# Nanobody mutations at the surface of a MoaD/ThiS family protein

The site on this MoaD/ThiS family protein from Candidatus Lokiarchaeota poses a problem of mixed chemistry. Aromatic and aliphatic side chains lie among a lysine, an arginine and a glycine-rich tail, so a binder must cover nonpolar surface while accommodating charges and exposed backbone. All structures and binding effects described here come from computation, and none is measured.

Target sequence: MKEMNSITIELRIFANLRDILGFKITKLDITKGSTIRDLLFYIRDNFSAGADFIQNVLDSTGEKMLPYVKILINGRILMGSNLLKTEINEENSVIAIFPPVGGG

Starting nanobody (VHH): QVQLAETGGGLVQPGGARTLSCAASESLDNLIFAGWYRQAPGKPRELVAEILRSGVTRYGDSLKGRFTISRDNAANTVNLQMNNLAPEDTALYYCNAVFQIEGDLDEYWGQGTQVTVSS

Structure prediction before any mutation:
């Protein structure tokens, strides 16, 4: 049952993250207003390969994205020093994550 | 299925220049971002340059000032101008692009084109 302030998002995973997580696309229920950082930690904590996933996206402190990681909300690339604080507020938002070095 | 085809590789003298071209089978109007990567033997693949839908470009740290990425909408290509080439630029160069087509977001890679700078 979906919680009252919950939204459903679609998570799209690219490159070597697909091998790490074992999927390309999944749907997640998250709290409305969750930040990108909150989403990344949710993935870290709720998937069996989450520890490997997070090491490919955030630095060892968990405070900064690794260089050249790209995160898109609804096709728009997030930019700037505060991108991890960007809130996800809309039902059916599509979040795409590209790691720093393309899988190949 | 989008296809990316790289051309422009080959043997070049130190200090020389090359333009690599990545021809896409899909209109660049649907492009989200594209880039050039390279991989030398025994080394990880590294970003050379990328260009976003907005026109913003970014370059690998050691490559700034020598390489320029651009797009040519008439030719439907993403191009990499490389100047002042040195032996350490020898690598297989790959084109990468992400397109959004009818709501589907997908990543594509070319087969790569070899650039060899004589020592």
């Amino acid at each position: 049952m979906k919680e009252m302030n919950s939204i459903t998002i679609e998570l799209r995973i690219f490159a070597n993250l697909r091998d790490i997580l074992g999927f390309k696309i999944t749907k997640l229920d998250i709290t409305k207003g969750s930040t990108i950082r909150d989403l990344l930690f949710y993935i870290r904590d709720n998937f069996s390969a989450g520890a490997d996933f997070i090491q490919n996206v955030l630095d060892s402190t968990g405070e900064k994205m690794l260089p050249y990681v790209k995160i898109l909300i609804n096709g728009r690339i997030l930019m700037g020093s505060n991108l991890l604080k960007t809130e996800i507020n809309e039902e059916n938002s599509v979040i795409a994550i590209f790691p720093p070095v393309g899988g190949g | 299925q989008v296809q990316l085809a790289e051309t422009g590789g080959g043997l070049v003298q130190p200090g020389g220049a090359r333009t690599l071209s990545c021809a896409a089978s899909e209109s660049l109007d649907n492009l989200i971002f594209a880039g050039w990567y390279r991989q030398a033997p025994g080394k990880p693949r590294e970003l050379v340059a990328e260009i976003l839908r907005s026109g913003v470009t970014r370059y690998g740290d050691s490559l700034k000032g020598r390489f320029t990425i651009s797009r040519d909408n008439a030719a439907n290509t993403v191009n990499l101008q490389m100047n002042n080439l040195a032996p350490e630029d020898t690598a297989l160069y790959y084109c990468n692009a992400v397109f959004q087509i009818e709501g589907d977001l997908d990543e594509y890679w070319g087969q790569g084109t070899q650039v060899t700078v004589s020592s």

Numbering is sequential along each chain, and all mutations are in the binder. Each variant is compared with the baseline, the best design up to that point.

## 1. p.Val98Leu

The mutation p.Val98Leu gives a predicted loss. Binder Val98, in CDR3, rests against target Phe98, whereas the leucine variant has no reliable binding pose. Both residues are hydrophobic, so size or shape is the likely difficulty.

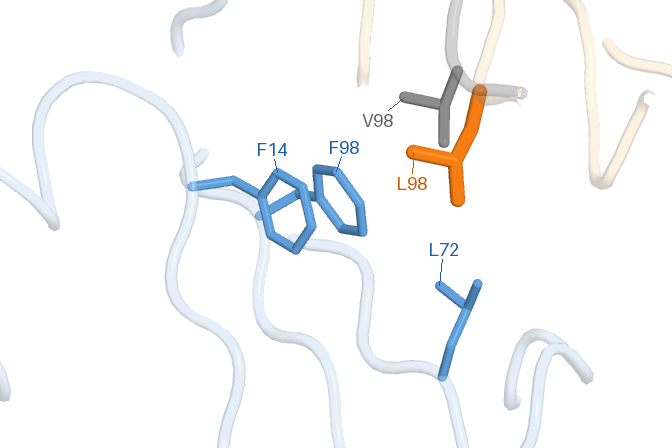
Close-up of p.Val98Leu with target Phe14, Leu72 and Phe98, showing the old side chain in gray, the new one in orange and target residues in blue. Each close-up shows one of several predicted models, with close polar atoms joined by dashes; only those that persist from model to model count as bonds in the text.

## 2. p.Glu50Asn

In CDR2, p.Glu50Asn is strongly disfavored by the calculation. The glutamate forms a salt bridge with target Lys70, which a shorter, neutral amide cannot reproduce. That may be why the variant cannot be placed with confidence.

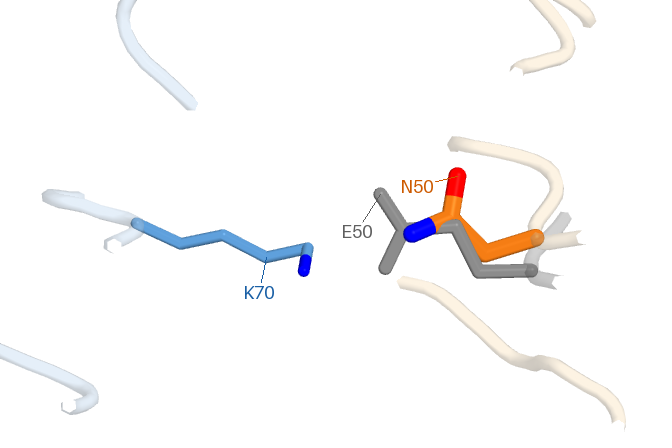
The p.Glu50Asn site with target Lys70.

## 3. p.Leu52Glu

The p.Leu52Glu variant scores below the baseline. Leucine at this CDR2 position covers target Ile77 and Met79; with glutamate, the pose is uncertain. Burying a carboxylate against these nonpolar residues is probably costly.

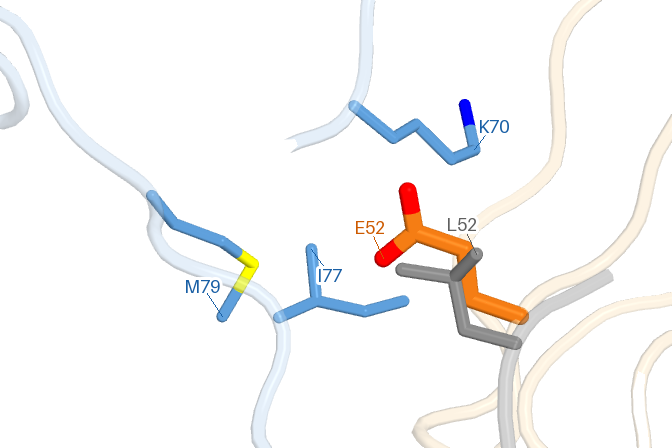
Mutation p.Leu52Glu beside target Lys70, Ile77 and Met79.

## 4. p.Glu50Tyr

A large predicted loss follows p.Glu50Tyr. The acidic partner of target Lys70 is removed, and no dependable complex emerges. An aromatic ring appears no more able than an amide to replace the charge.

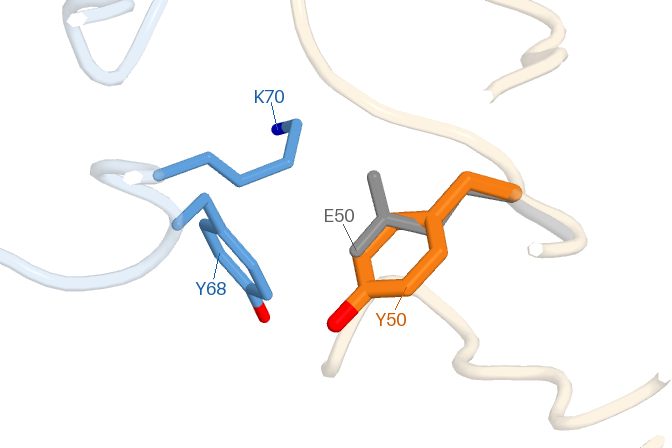
The p.Glu50Tyr variant laid onto the baseline pose, with target Tyr68 and Lys70.

## 5. p.Phe33Arg + p.Asp104Thr

The pair p.Phe33Arg + p.Asp104Thr is predicted to be highly deleterious. Binder Phe33, in CDR1, lies against target Lys70, Ile77 and Phe98, while CDR3 Asp104 only grazes target Arg12. The variant's pose is unresolved. Placing a cation beside the lysine is a plausible cause, although the mutations are not separated.

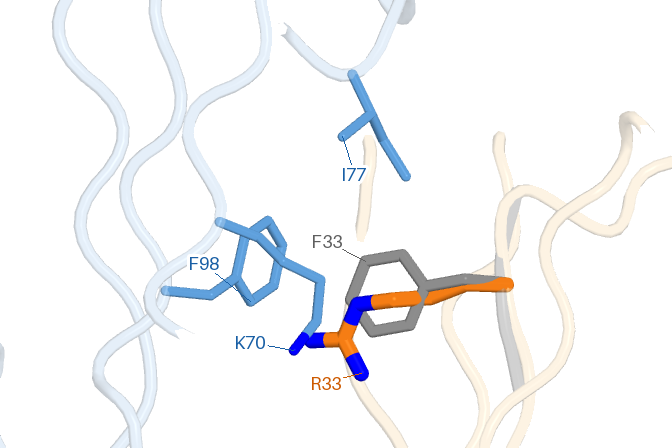
Mutation p.Phe33Arg laid onto the baseline pose, with target Lys70, Ile77 and Phe98.

## 6. p.Phe33Ile + p.Glu50Val

Combining p.Phe33Ile + p.Glu50Val scores far below the baseline. Target Lys70 loses both the neighboring ring and its salt-bridge partner, and no reliable pose remains. Hydrophobicity alone seems insufficient here, though either mutation could be responsible.

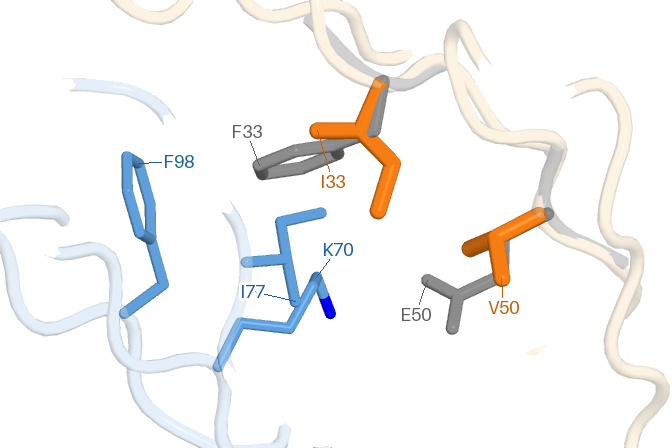
The p.Phe33Ile + p.Glu50Val variant laid onto the baseline pose, with target Lys70, Ile77 and Phe98.

## 7. p.Ile32Arg + p.Arg58Asn

The pair p.Ile32Arg + p.Arg58Asn gives a predicted gain and becomes the baseline. In CDR1, Ile32 only skims target Leu72, Gly75 and Ile77; the longer arginine lies against Leu72 and hydrogen-bonds to the Gly75 backbone. In CDR2, Arg58 has marginal contact with target Lys70, whereas asparagine settles against target Tyr68. The new contacts, or less positive charge near the lysine, could account for the gain.

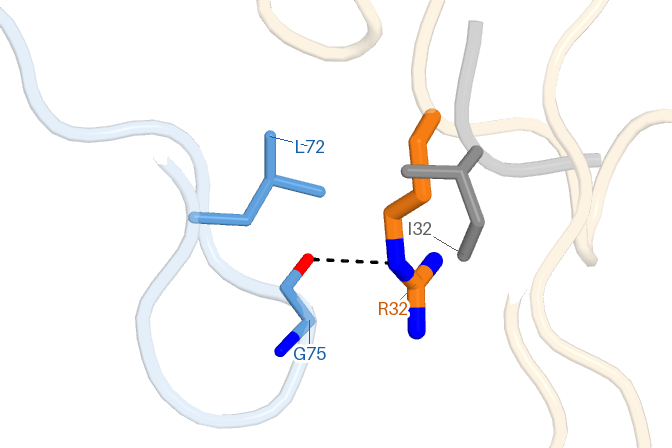
Mutation p.Ile32Arg with target Leu72 and Gly75.

## 8. p.Phe33Asn + p.Gln100Asp

The calculation strongly disfavors p.Phe33Asn + p.Gln100Asp. A small polar residue replaces the ring over target Lys70, Ile77 and Phe98, while an acid replaces a CDR3 glutamine that just brushes target Asn74 and Gly75. The binding mode becomes uncertain. Lost nonpolar coverage is the likelier explanation, but the aspartate may contribute.

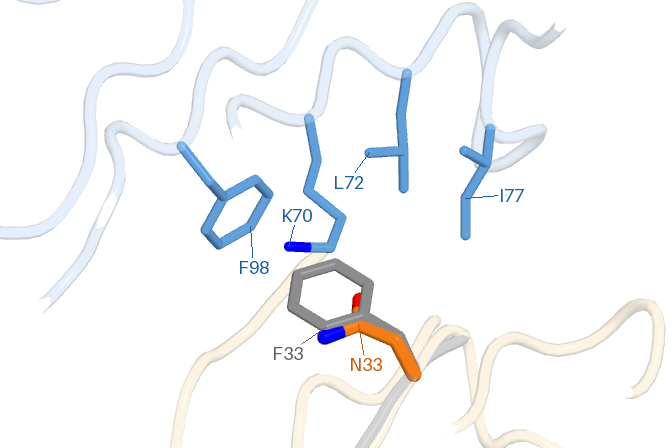
Mutation p.Phe33Asn with target Lys70, Leu72, Ile77 and Phe98, laid onto the baseline pose.

## 9. p.Phe33Trp + p.Asn58Arg

With p.Phe33Trp + p.Asn58Arg, the predicted loss is large. No credible pose is found, leaving the earlier contacts of binder Phe33, and of Asn58 with target Tyr68, unconfirmed. Arg58 is compatible with binding in the starting model, which hints that the indole is too bulky without isolating its effect.

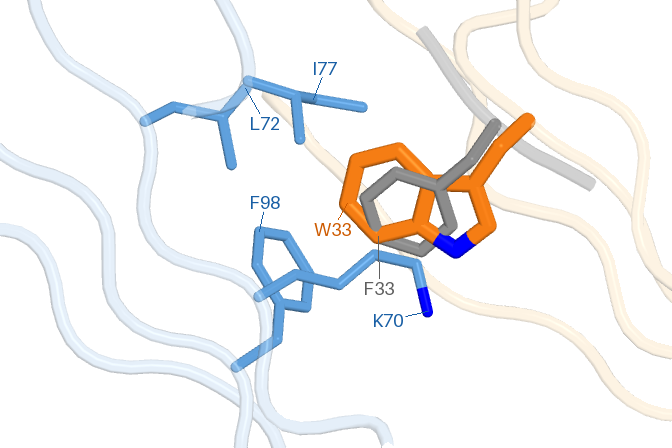
Mutation p.Phe33Trp with target Lys70, Leu72, Ile77 and Phe98.

## 10. p.Gln100Met + p.Gly103Ser

The CDR3 pair p.Gln100Met + p.Gly103Ser is predicted to be beneficial and is carried forward. Methionine fits against target Gly75, which glutamine scarcely reaches; a flexible nonpolar chain may suit this exposed stretch of backbone. Ser103 makes a backbone hydrogen bond to target Arg12, a contact that Gly103 has in the starting design but only faintly retains in the baseline. The share of each mutation is unknown.

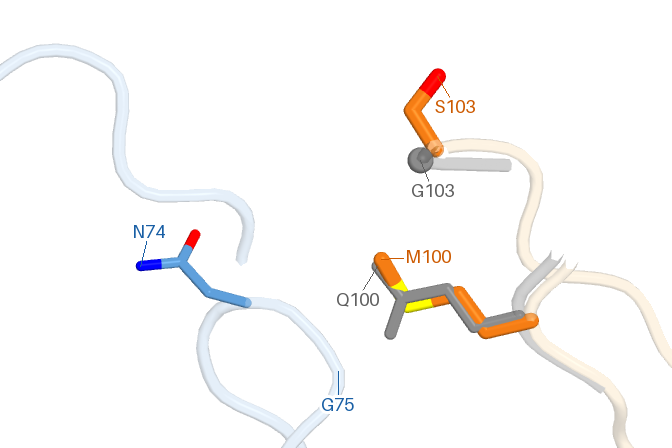
Close-up of p.Gln100Met + p.Gly103Ser with target Asn74 and Gly75.

## 11. p.Arg53Asp

In CDR2, p.Arg53Asp scores above the baseline and is retained. Both side chains make only glancing contact with target Ile77. In the binder framework, Trp109 gains contact with target Gly102, while Tyr37 loses contact with target Val101. These changes do not clearly explain the result, though reduced positive charge may suit a site bearing basic residues.

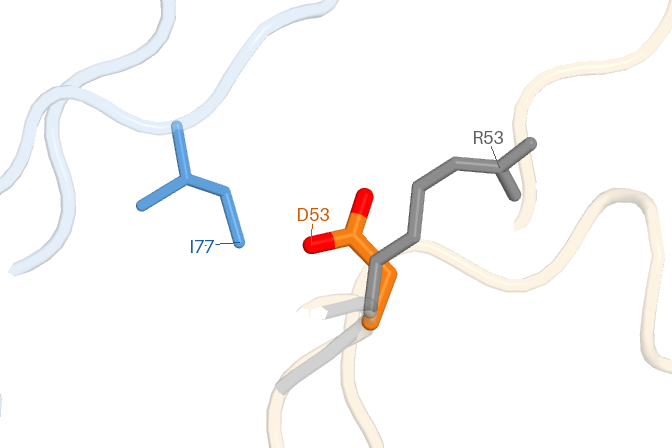
The p.Arg53Asp site with target Ile77.

## 12. p.Ser103Asn + p.Leu105Val

The CDR3 pair p.Ser103Asn + p.Leu105Val is disfavored by the calculation. Binder Leu105 spans target Phe14, Leu72 and Phe98, but the shorter valine reaches only Phe98. Backbone hydrogen bonds are lost from binder position 103 to target Arg12 and from binder Tyr59 to target Tyr68. A new salt bridge from binder Asp104 to Arg12, and contact between binder Met100 and target Asn74, apparently fail to compensate.

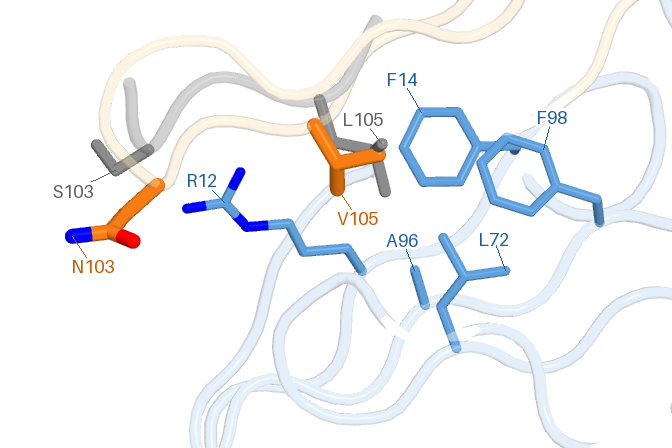
Mutations p.Ser103Asn + p.Leu105Val with target Arg12, Phe14, Leu72, Ala96 and Phe98.

## 13. p.Glu50Tyr + p.Leu105Ile

Together, p.Glu50Tyr + p.Leu105Ile produce a large predicted loss. Tyrosine trades the salt bridge with target Lys70 for contact with target Met79, and isoleucine keeps only target Phe98. The binder shifts: its framework Tyr37 and Arg45 engage target Tyr68, which its Asn58 and Tyr59 release, and its Phe33 leaves Phe98. Since tyrosine alone is strongly disfavored in variant 4, the cost of isoleucine cannot be judged.

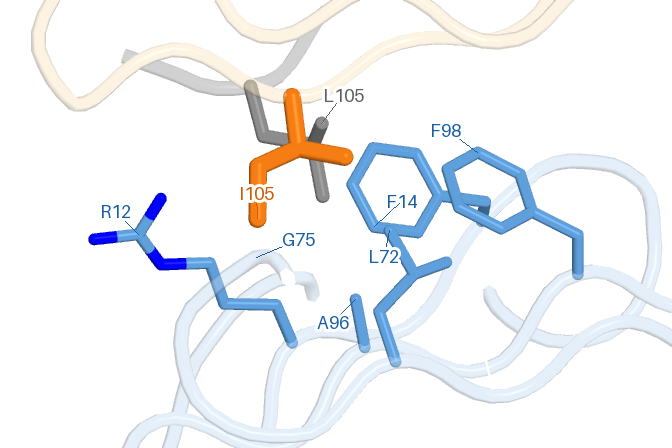
Mutation p.Leu105Ile with target Arg12, Phe14, Leu72, Gly75, Ala96 and Phe98.

## 14. p.Leu105Lys

On its own, p.Leu105Lys scores far below the baseline. Lysine makes no persistent contact, abandoning target Phe14, Leu72 and Phe98, although binder Glu107 now meets Phe98. The charged amine probably prefers solvent to this hydrophobic patch.

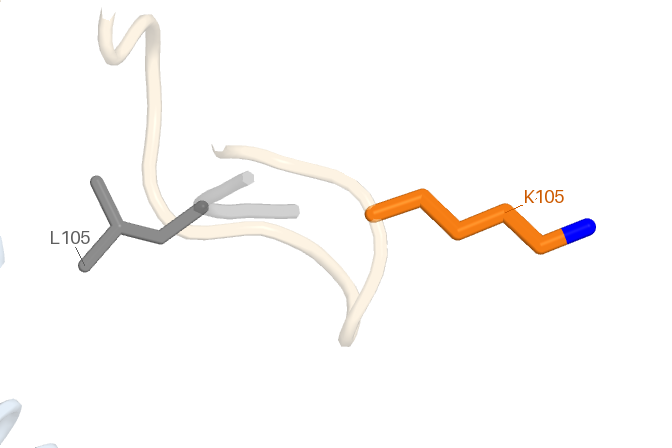
Mutation p.Leu105Lys with the previous binder laid onto the new pose, and no target residue near enough to draw.

## 15. p.Phe33Tyr + p.Leu52Pro

The pair p.Phe33Tyr + p.Leu52Pro is predicted to be strongly deleterious. Tyrosine keeps target Lys70 and Ile77 but loses Phe98. Leu52 in this baseline touches target Lys70, Ile77 and Met79, of which proline retains only Met79. The binder moves, bringing its Tyr37 and Arg45 onto target Tyr68 and losing the Glu50 salt bridge, along with contacts from its Arg32 and Leu47. Either the added hydroxyl or proline's backbone constraint could drive the displacement.

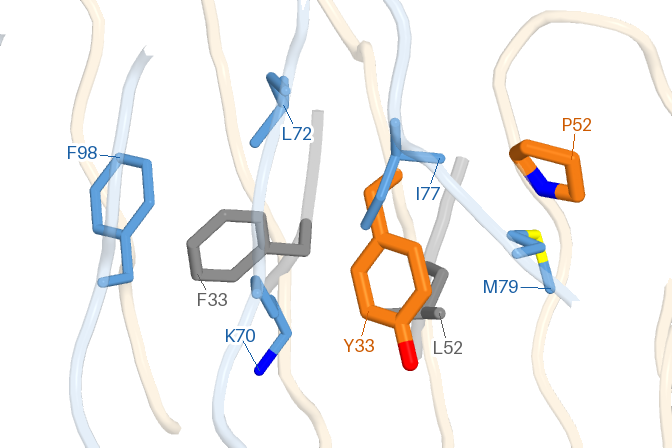
Mutations p.Phe33Tyr + p.Leu52Pro with target Lys70, Leu72, Ile77, Met79 and Phe98.

## 16. p.Phe33Glu

The single mutation p.Phe33Glu incurs a large predicted loss. Glutamate could in principle pair with target Lys70, yet the variant has no well-defined pose. This isolates position 33 and suggests that covering target Ile77 and Phe98 matters more than adding a complementary charge.

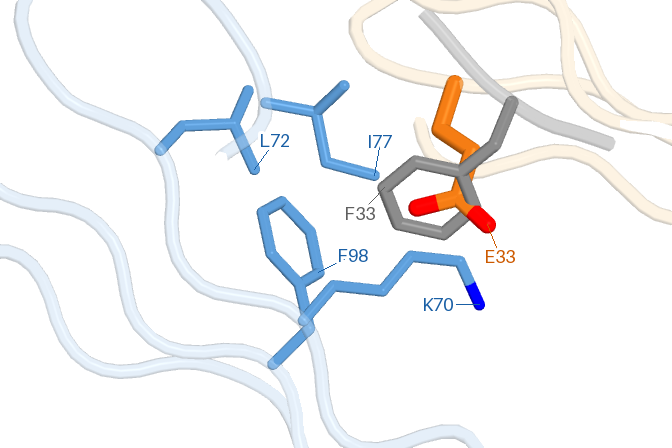
Mutation p.Phe33Glu with target Lys70, Leu72, Ile77 and Phe98.

## 17. p.Ser103Arg

The mutation p.Ser103Arg is predicted to be neutral, and the baseline keeps serine. Both residues make the backbone hydrogen bond to target Arg12. A main-chain interaction plausibly tolerates very different side chains, although its loss in variant 12 shows that it is not assured.

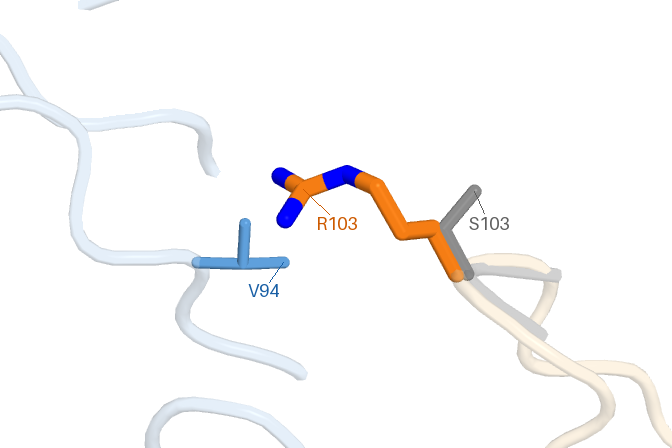
Mutation p.Ser103Arg with target Val94.

## 18. p.Val98Leu

On the current baseline, p.Val98Leu is strongly disfavored by the calculation. Leucine keeps valine's contact with target Phe98 and adds target Leu72, but binder Leu105 loses its own contact with Phe98. The larger side chain may crowd its neighbor, consistent with the predicted loss in variant 1.

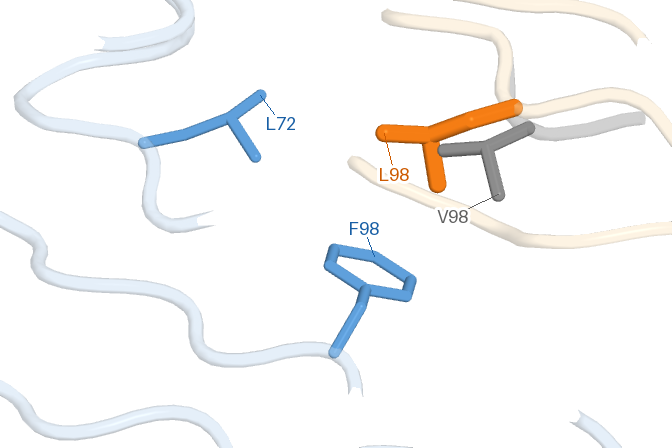
Mutation p.Val98Leu with target Leu72 and Phe98.

## The final design and what the target favors

The best design is variant 11, carrying p.Ile32Arg + p.Arg53Asp + p.Arg58Asn + p.Gln100Met + p.Gly103Ser. It scores far above the starting nanobody, and its interface is predicted with confidence.

Final sequence: QVQLAETGGGLVQPGGARTLSCAASESLDNLRFAGWYRQAPGKPRELVAEILDSGVTNYGDSLKGRFTISRDNAANTVNLQMNNLAPEDTALYYCNAVFMIESDLDEYWGQGTQVTVSS

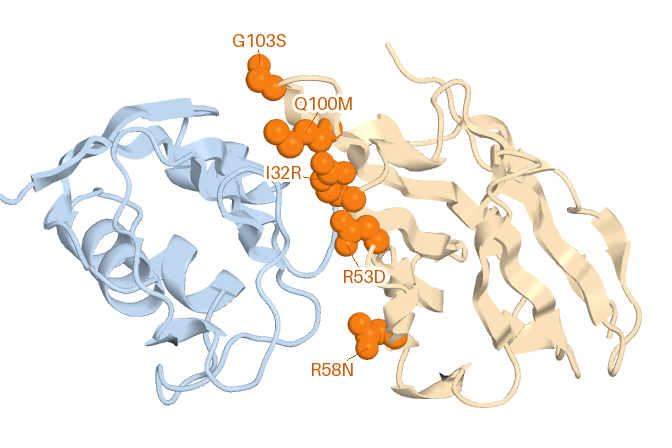
The whole final complex, with the target in pale blue, the binder in pale orange and side chains that differ from the start as orange spheres.

The predictions favor a closely fitted hydrophobic center with an acidic partner for target Lys70, supplied by binder Glu50. Binder Phe33 covers target Lys70, Ile77 and Phe98, and binder Leu52 and Val56 extend the nonpolar coverage to target Met79. In CDR3, a compact Val98 meets target Phe98 while leaving room for Leu105 across target Phe14, Leu72 and Phe98.

The predicted gains arise around this center, mostly from paired mutations. They favor long side chains, Arg32 and Met100, that reach target Gly75, a small neutral Asn58 against target Tyr68, and aspartate over arginine at binder position 53. Binder Leu47 and Tyr59 also engage Tyr68, and Trp109 rests on the target's glycine tail. Binder position 103 accepts serine or arginine, each keeping the backbone bond to target Arg12.

The calculations argue against removing the charge of binder Glu50, enlarging Val98, or placing glutamate at positions 33 or 52 or lysine at 105. Every variant that replaces binder Phe33 or Leu105 scores below its baseline, so even conservative changes there, tested only in pairs, warrant caution.